The target is a THAP4-like heme-binding beta-barrel domain-containing protein from Bacteroidota.

Target sequence: MSKNIENPLVQLIGVWKGEMGVDIAPKPDEDENNPYYEVLTIEPIELEVENAEEQELDAVRYHQVVREKANDKVSHSETGYWLWDKNENTIMNSFSIPRGVNILAGGEVSLTNNELKLTVAVAENDTKWGIVQSPFMLQKAKTLSFKREFKFANNKLSYTQEMVLAIYGKTFTHTDKNTLTKE

Starting minibinder sequence: GEEEKERLRDFTREFMRLMASRGMSAKPSETYSMLRDLLEDDGIDMDDPELDLVAKEVYWEERNR

Structure prediction before any mutation:
């Protein structure tokens, strides 16, 4: 456990953009490139909580929007917090997807060779972390687990993530990754 | 046959509308791959180019709705 890590989240504050995403869209006659872009806004928050000596939290809030370039259609939206409990050296990612899925995932933070790494995970029936989702999502498109890794180095923010879903009784693994630069 | 194609169209519409209701940002290729897997589990031969074309047509219509 590193006791000398300063608040790691300050380095993430800013507006981050990624425009390198491309996917191949199936079409009846020919496939089509489907480029997309992402904006991730990370902001400081002020936590004025008197007499909160027993849990010292640092936090940032964020809003992420992913859009198809051709029509600006939103393909993903998410808002939440990254939270660092300094005394327990625990990183947490608490977020909502605006279709009734809420996640509290937890894990570890490290700073090695000037690379900040945040790693969080959660699965259904976890005793510490949690996934809560609407009755519709539980029945039709249930989230089973989630993991995410953020890396920050050399003024670049990259992430990888995995979300496992149960849809029509079959398990699907949705993965995503991107590398973002500060505006 | 035509009955199989109509079942395929109905399922594809239902699936695409479910994915839209979820609001998940699945890429077009990932979404189509999930659909193909589900159709094959239901016994539809998605290596048949005629059936693949039927599914793609409905998929594209729903994606652009």
């Amino acid at each position: 456990m590193s006791k000398n890590i300063e608040n790691p989240l300050v380095q993430l504050i800013g507006v981050w953009k990624g425009e390198m995403g491309v996917d191949i869209a199936p079409k009846p006659d020919e496939d089509e490139n489907n480029p997309y872009y992402e904006v991730l806004t990370i902001e400081p928050i002020e936590l004025e909580v008197e007499n909160a000596e027993e849990q010292e939290l640092d936090a940032v809030r964020y809003h992420q929007v992913v859009r198809e370039k051709a029509n600006d259609k939103v393909s993903h939206s998410e808002t939440g917090y990254w939270l660092w409990d300094k005394n327990e050296n625990t990183i947490m990612n608490s977020f909502s997807i605006p279709r009734g899925v809420n996640i509290l995932a937890g894990g570890e933070v490290s700073l090695t060779n000037n690379e900040l790494k945040l790693t969080v995970a959660v699965a259904e029936n976890d005793t510490k972390w949690g996934i809560v989702q609407s009755p519709f999502m539980l029945q039709k498109a249930k989230t089973l687990s989630f993991k995410r890794e953020f890396k920050f180095a050399n003024n670049k923010l990259s992430y990888t993530q995995e979300m496992v879903l149960a849809i029509y009784g079959k398990t699907f693994t949705h993965t995503d990754k991107n590398t973002l630069t500060k505006e | 046959g035509e009955e199989e194609k109509e079942r395929l169209r109905d399922f594809t519409r239902e699936f695409m509308r479910l994915m839209a209701s979820r609001g998940m940002s699945a890429k077009p290729s990932e979404t189509y791959s999930m659909l193909r897997d589900l159709l094959e589990d239901d016994g539809i031969d998605m290596d048949d180019p005629e059936l693949d074309l039927v599914a793609k047509e409905v998929y594209w219509e729903e994606r652009n709705r």

All structures and binding effects described here are model predictions, and experiments might show something different.

## Variant 1: Arg22→Lys

Binder Arg22, in helix 1, lies against target Met137, Ala141 and Leu165 and hydrogen bonds to Thr143 and the Ala141 backbone. For the Arg22→Lys variant, predicted binding is essentially unchanged, and the starting design stays. Lysine trades those contacts for one with target Phe136 and a backbone hydrogen bond to Arg99, which suggests that arginine's hydrogen bonds are replaceable.

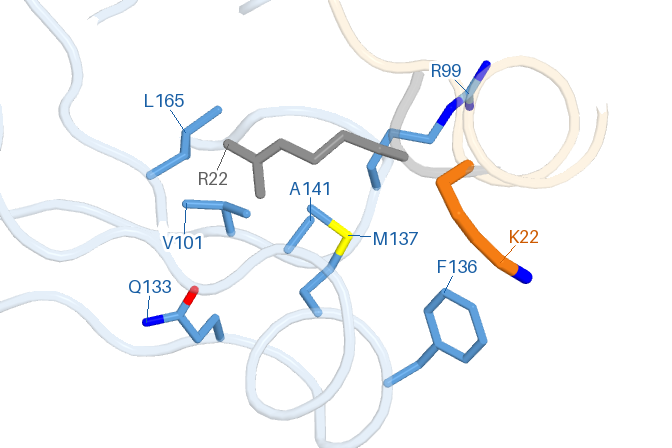
Arg22→Lys, with the old side chain in gray, the new one in orange and target residues, including Arg99, Phe136 and Met137, in blue. These views use one predicted model apiece and draw its polar contacts as dashes; the text follows the consensus of the predictions, so the two can differ.

## Variant 2: Ala26→Phe

Binder Ala26, in the loop between helices 1 and 2, only grazes target His174. The binder bearing Ala26→Phe is predicted to engage the target far more tightly than the starting design does. The ring rests against target Leu165 and His174, probably burying surface that a methyl group cannot cover. Phe26 is carried forward.

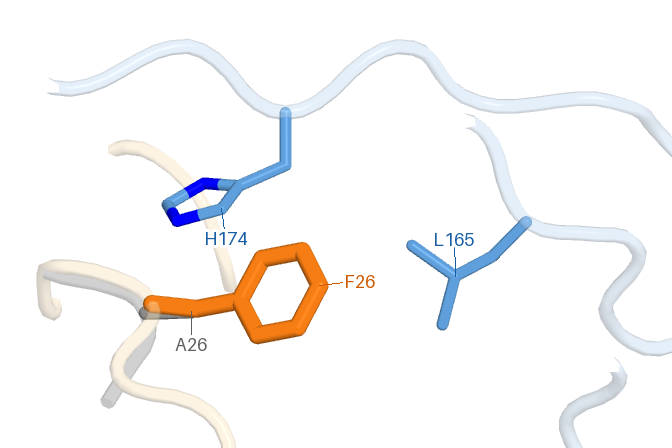
Ala26→Phe with target Leu165 and His174.

## Variant 3: Glu14→Asp and Gly23→Ser

Binder Glu14, in helix 1, brushes target Tyr168, while Gly23 in the loop has marginal contact with target Ser75, Ile97 and Arg99. Introducing Glu14→Asp and Gly23→Ser together gives no clear shift in computed binding, and neither is kept. Asp14 remains peripheral and Ser23 settles against target Arg99. Binder Ser25 and Arg63 gain hydrogen bonds without evident benefit, and the effects of the two substitutions cannot be separated.

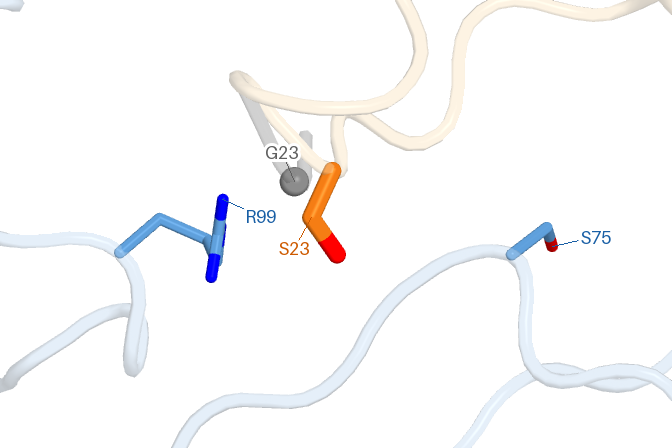
Gly23→Ser with target Ser75 and Arg99.

## Variant 4: Leu18→Tyr

Binder Leu18, in helix 1, sits among target Phe136, Lys140 and Tyr168. If we introduce Leu18→Tyr, we see much looser predicted binding than in the best design so far, so leucine stays. Tyrosine still meets target Lys140 and Tyr168 and hydrogen bonds to the Lys140 backbone, but it loses Phe136, and binder Ser21 and Arg22 also lose contacts. The larger ring probably disturbs the fit of this end of the helix.

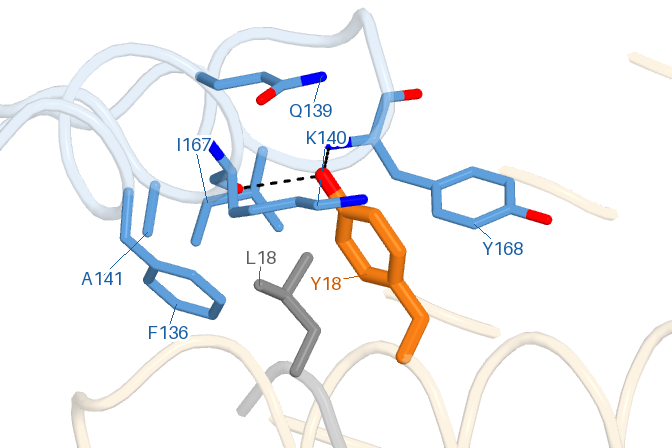
Leu18→Tyr with target residues including Phe136, Lys140 and Tyr168.

## Variant 5: Asp37→Glu

Binder Asp37, in helix 2, just reaches target Lys170 and Phe172. Modeling suggests that, upon Asp37→Glu, the binder retains about the same affinity. The longer side chain makes fuller contact with both residues, but its added flexibility may offset that gain. Aspartate is kept.

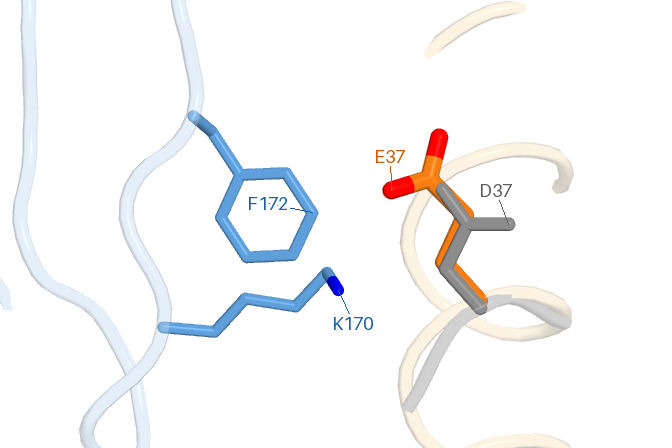
Asp37→Glu with target Lys170 and Phe172.

## Variant 6: Met24→Phe

In the best design so far, Met24 of the binder loop lies against target Ile97 and Met163. After Met24→Phe, the binder is expected to hold the target about as tightly as before, and methionine stays. Phenylalanine has the same partners, so this nonpolar patch appears to accept either a flexible chain or a ring.

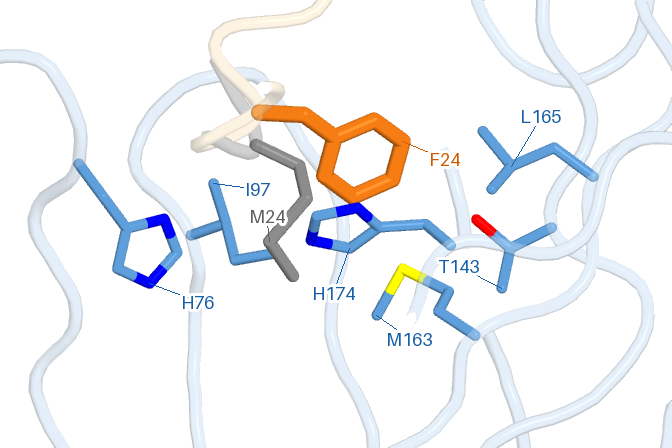
Met24→Phe with target residues including Ile97, Met163 and Leu165.

## Variant 7: Leu18→Lys

This substitution returns to binder Leu18 and its contacts with target Phe136, Lys140 and Tyr168. For the Leu18→Lys variant, binding is predicted to deteriorate, and leucine is retained. Lysine keeps only a faint contact with target Tyr168, and the binder shifts: its Phe11 and Ser21 lose their contacts, and its Arg22 approaches the like-charged target Lys140. A positive charge probably fits poorly between aromatic rings and another lysine.

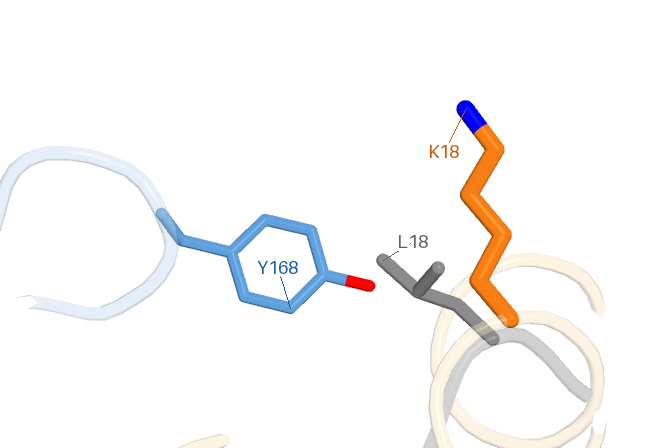
Leu18→Lys beside target Tyr168, with the previous binder superimposed on the new pose.

## Variant 8: Met34→Tyr

Binder Met34, in helix 2, rests on target Phe172. The binder bearing Met34→Tyr is predicted to engage the target less tightly than the best design so far, and it is set aside. Tyrosine touches target Lys170, Thr171 and Phe172 and hydrogen bonds to the backbone of Ile167 and Lys170. These added contacts do not explain the decline, although a rigid ring may be harder to accommodate than methionine.

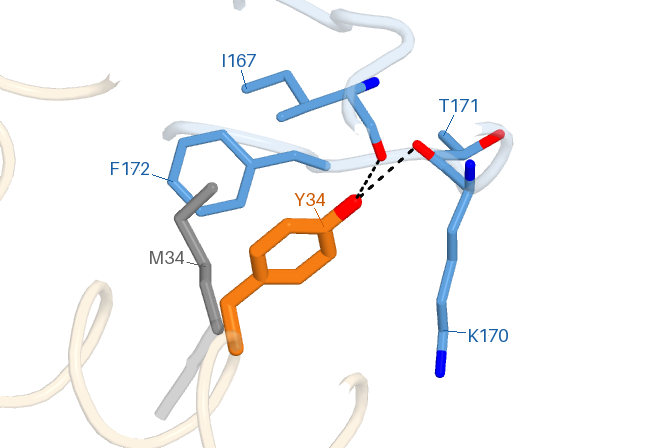
Met34→Tyr with target Ile167, Lys170, Thr171 and Phe172.

## Variant 9: Glu57→Lys

Binder Glu57, in helix 3, touches Pro28 in a target loop. Introducing Glu57→Lys produces no appreciable shift in predicted binding, so glutamate stays. Lysine meets the same proline, suggesting that the contact depends on the hydrocarbon part of the side chain more than on its charge.

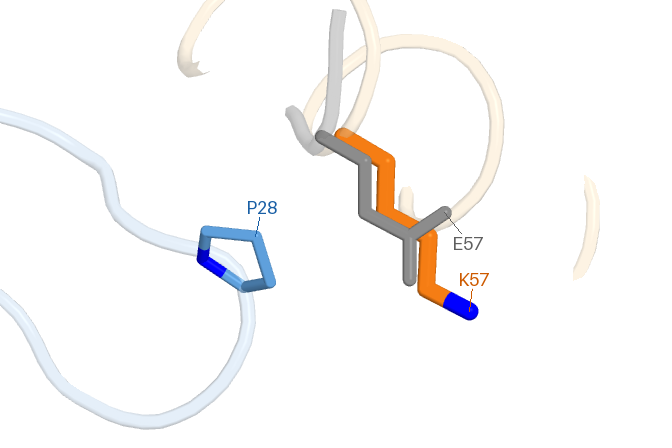
Glu57→Lys with target Pro28.

## Variant 10: Arg65→Asp

Arg65, the binder's C-terminal residue, has no persistent contact with the target. If we introduce Arg65→Asp, we see steady computed binding, and arginine is kept. Aspartate also finds no lasting partner, which probably explains why reversing the charge matters so little.

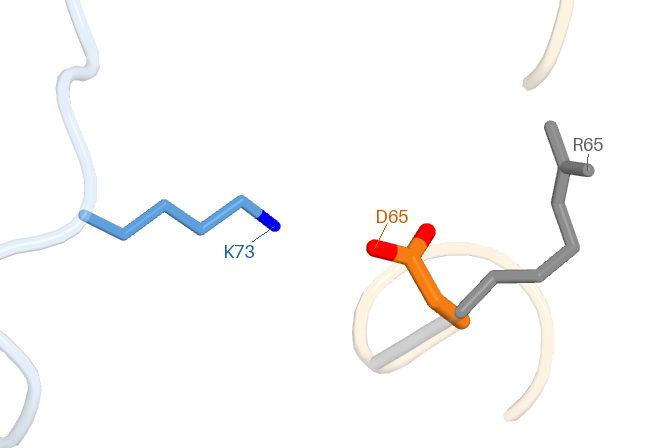
Arg65→Asp with target Lys73.

## Variant 11: Leu38→Val

Binder Leu38, in helix 2, contacts target Tyr168, Lys170 and Phe172. Modeling suggests that the binder keeps its affinity upon Leu38→Val, and the substitution is not adopted. The shorter valine loses target Lys170 but still reaches both aromatic rings, which may be sufficient. New contacts from binder Asp37 and Arg63 could also compensate.

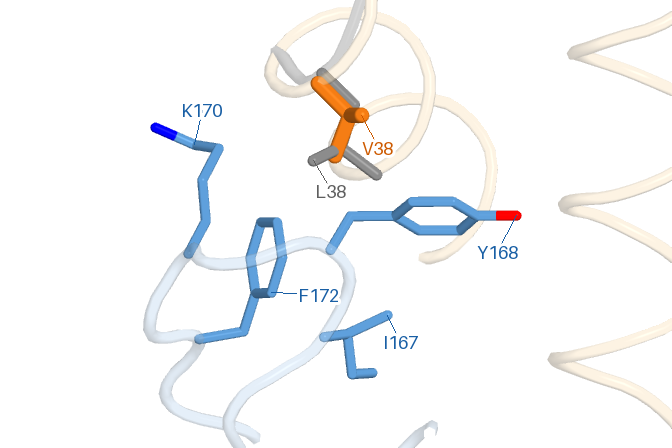
Leu38→Val with target Ile167, Tyr168, Lys170 and Phe172.

## Variant 12: Arg22→Ile

In the best design so far, binder Arg22 touches target Met137 and Leu165 and hydrogen bonds to Thr143. After Arg22→Ile, the binder is predicted to hold the target more tightly, and Ile22 is carried forward with Phe26. Isoleucine lies against target Met137 and Ala141, its backbone hydrogen bonds to target Arg99, and binder Met24 now reaches Met137 too. Lysine made that backbone bond without a predicted gain, so compact nonpolar packing is the likelier cause.

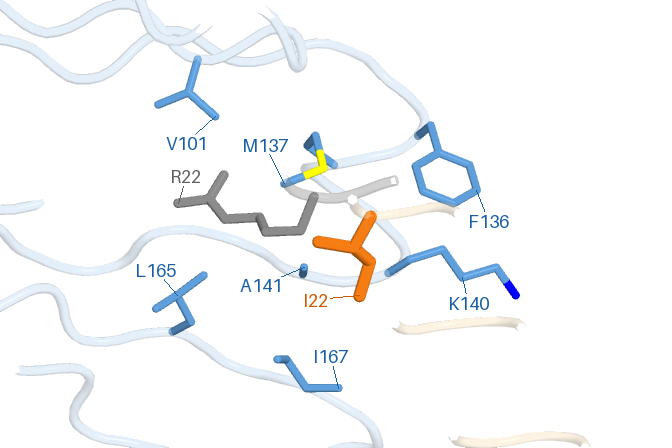
Arg22→Ile with target residues including Met137, Ala141 and Leu165.

## Variant 13: Lys27→Asn

Lys27 of the binder loop contacts target Asp23 and Tyr36 and forms a salt bridge with Asp176. For the Lys27→Asn variant, modeled binding remains about the same, and lysine stays. Asparagine keeps only the contact with target Asp23. The salt bridge may therefore contribute little, as is common where water competes for the charges.

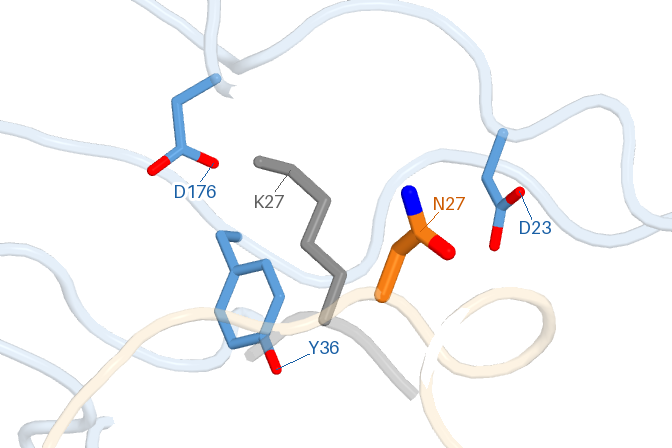
Lys27→Asn with target Asp23, Tyr36 and Asp176.

## Variant 14: Tyr59→Phe

Binder Tyr59, in helix 3, lies against target Pro26. The binder bearing Tyr59→Phe is expected to engage the target about as tightly as the best design so far does. Phenylalanine preserves the proline contact, suggesting that the hydroxyl is dispensable. Tyrosine is retained.

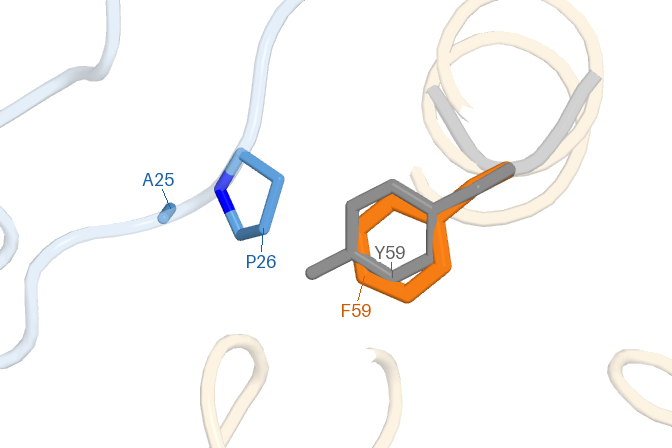
Tyr59→Phe with target Ala25 and Pro26.

## Variant 15: Ser25→Gly and Tyr32→Trp

Ser25 of the binder loop touches target His76 and hydrogen bonds to it and to the Ser75 backbone. Binder Tyr32, in helix 2, rests on target Pro26. Introducing Ser25→Gly and Tyr32→Trp improves predicted binding, and both are carried forward.

Gly25 gives up the hydrogen bonds and only skims the target, while Trp32 keeps the proline contact. Binder Met24 gains a contact with target Val101 and a backbone hydrogen bond to His174, and binder Lys56 reaches target Pro26. Glycine may let the loop settle differently, and tryptophan may cover the proline more fully, but neither substitution is tested alone.

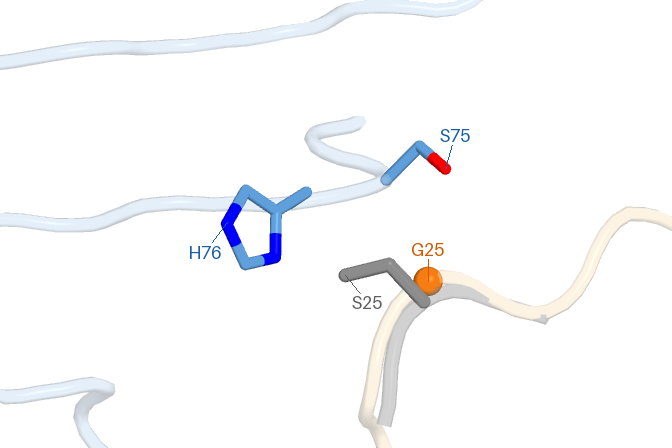
Ser25→Gly with target Ser75 and His76.

## Variant 16: Tyr59→Phe alongside Trp32

Binder Tyr59 now shares target Pro26 with binder Trp32. If we introduce Tyr59→Phe in this setting, predicted binding holds steady, and tyrosine again stays. The ring still meets the proline, and binder Glu30 gains a hydrogen bond to the backbone of target Thr175 without evident benefit. The hydroxyl appears unimportant in both backgrounds.

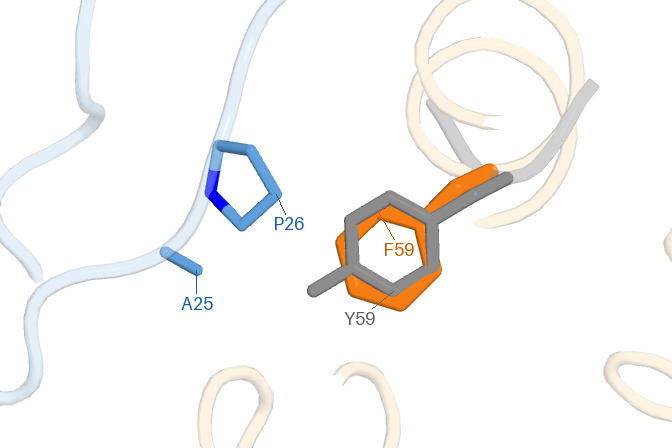
Tyr59→Phe beside target Ala25 and Pro26.

## The best design and what the predictions favor

The best design overall is variant 15, which carries Arg22→Ile, Ser25→Gly, Ala26→Phe and Tyr32→Trp. It is predicted to bind far better than the starting design, and its interface is modeled with confidence.

Final sequence: GEEEKERLRDFTREFMRLMASIGMGFKPSETWSMLRDLLEDDGIDMDDPELDLVAKEVYWEERNR

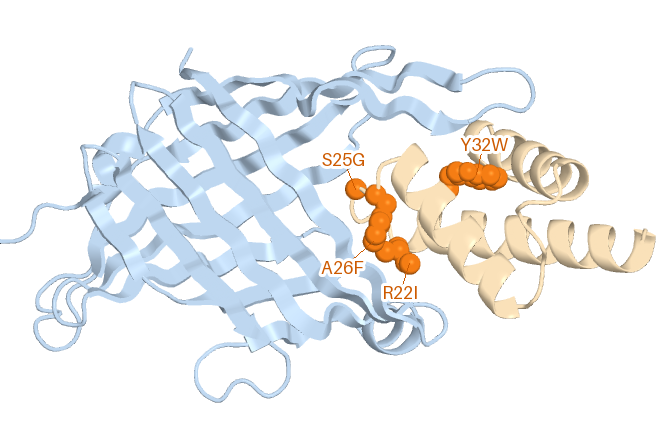
The final complex, with the target in pale blue, the binder in pale orange and side chains that differ from the start as orange spheres.

The predictions favor nonpolar side chains that fit the target surface around Met137, Ala141, Leu165 and His174. The clearest cases are phenylalanine at binder position 26 and isoleucine at 22, with either methionine or phenylalanine at 24. Glycine at 25 and tryptophan at 32 are favored as a pair.

Around this center, binder Phe11, Phe15, Leu18, Met34 and Leu38 form a hydrophobic face over target Tyr168 and Phe172, and aromatic rings at binder positions 32 and 59 cover target Pro26. Polar links join binder Ser21, Ser29, Glu30, Asp41 and Arg63 to target Arg99, Asp23, His174, Lys170 and Glu32, respectively, although none of these binder positions is varied.

The predictions are largely indifferent to charge reversal at binder positions 57 and 65, and extra hydrogen bonds alone are a poor guide to improvement. They favor keeping leucine at 18 and methionine at 34, and avoiding tyrosine at either position and lysine at 18.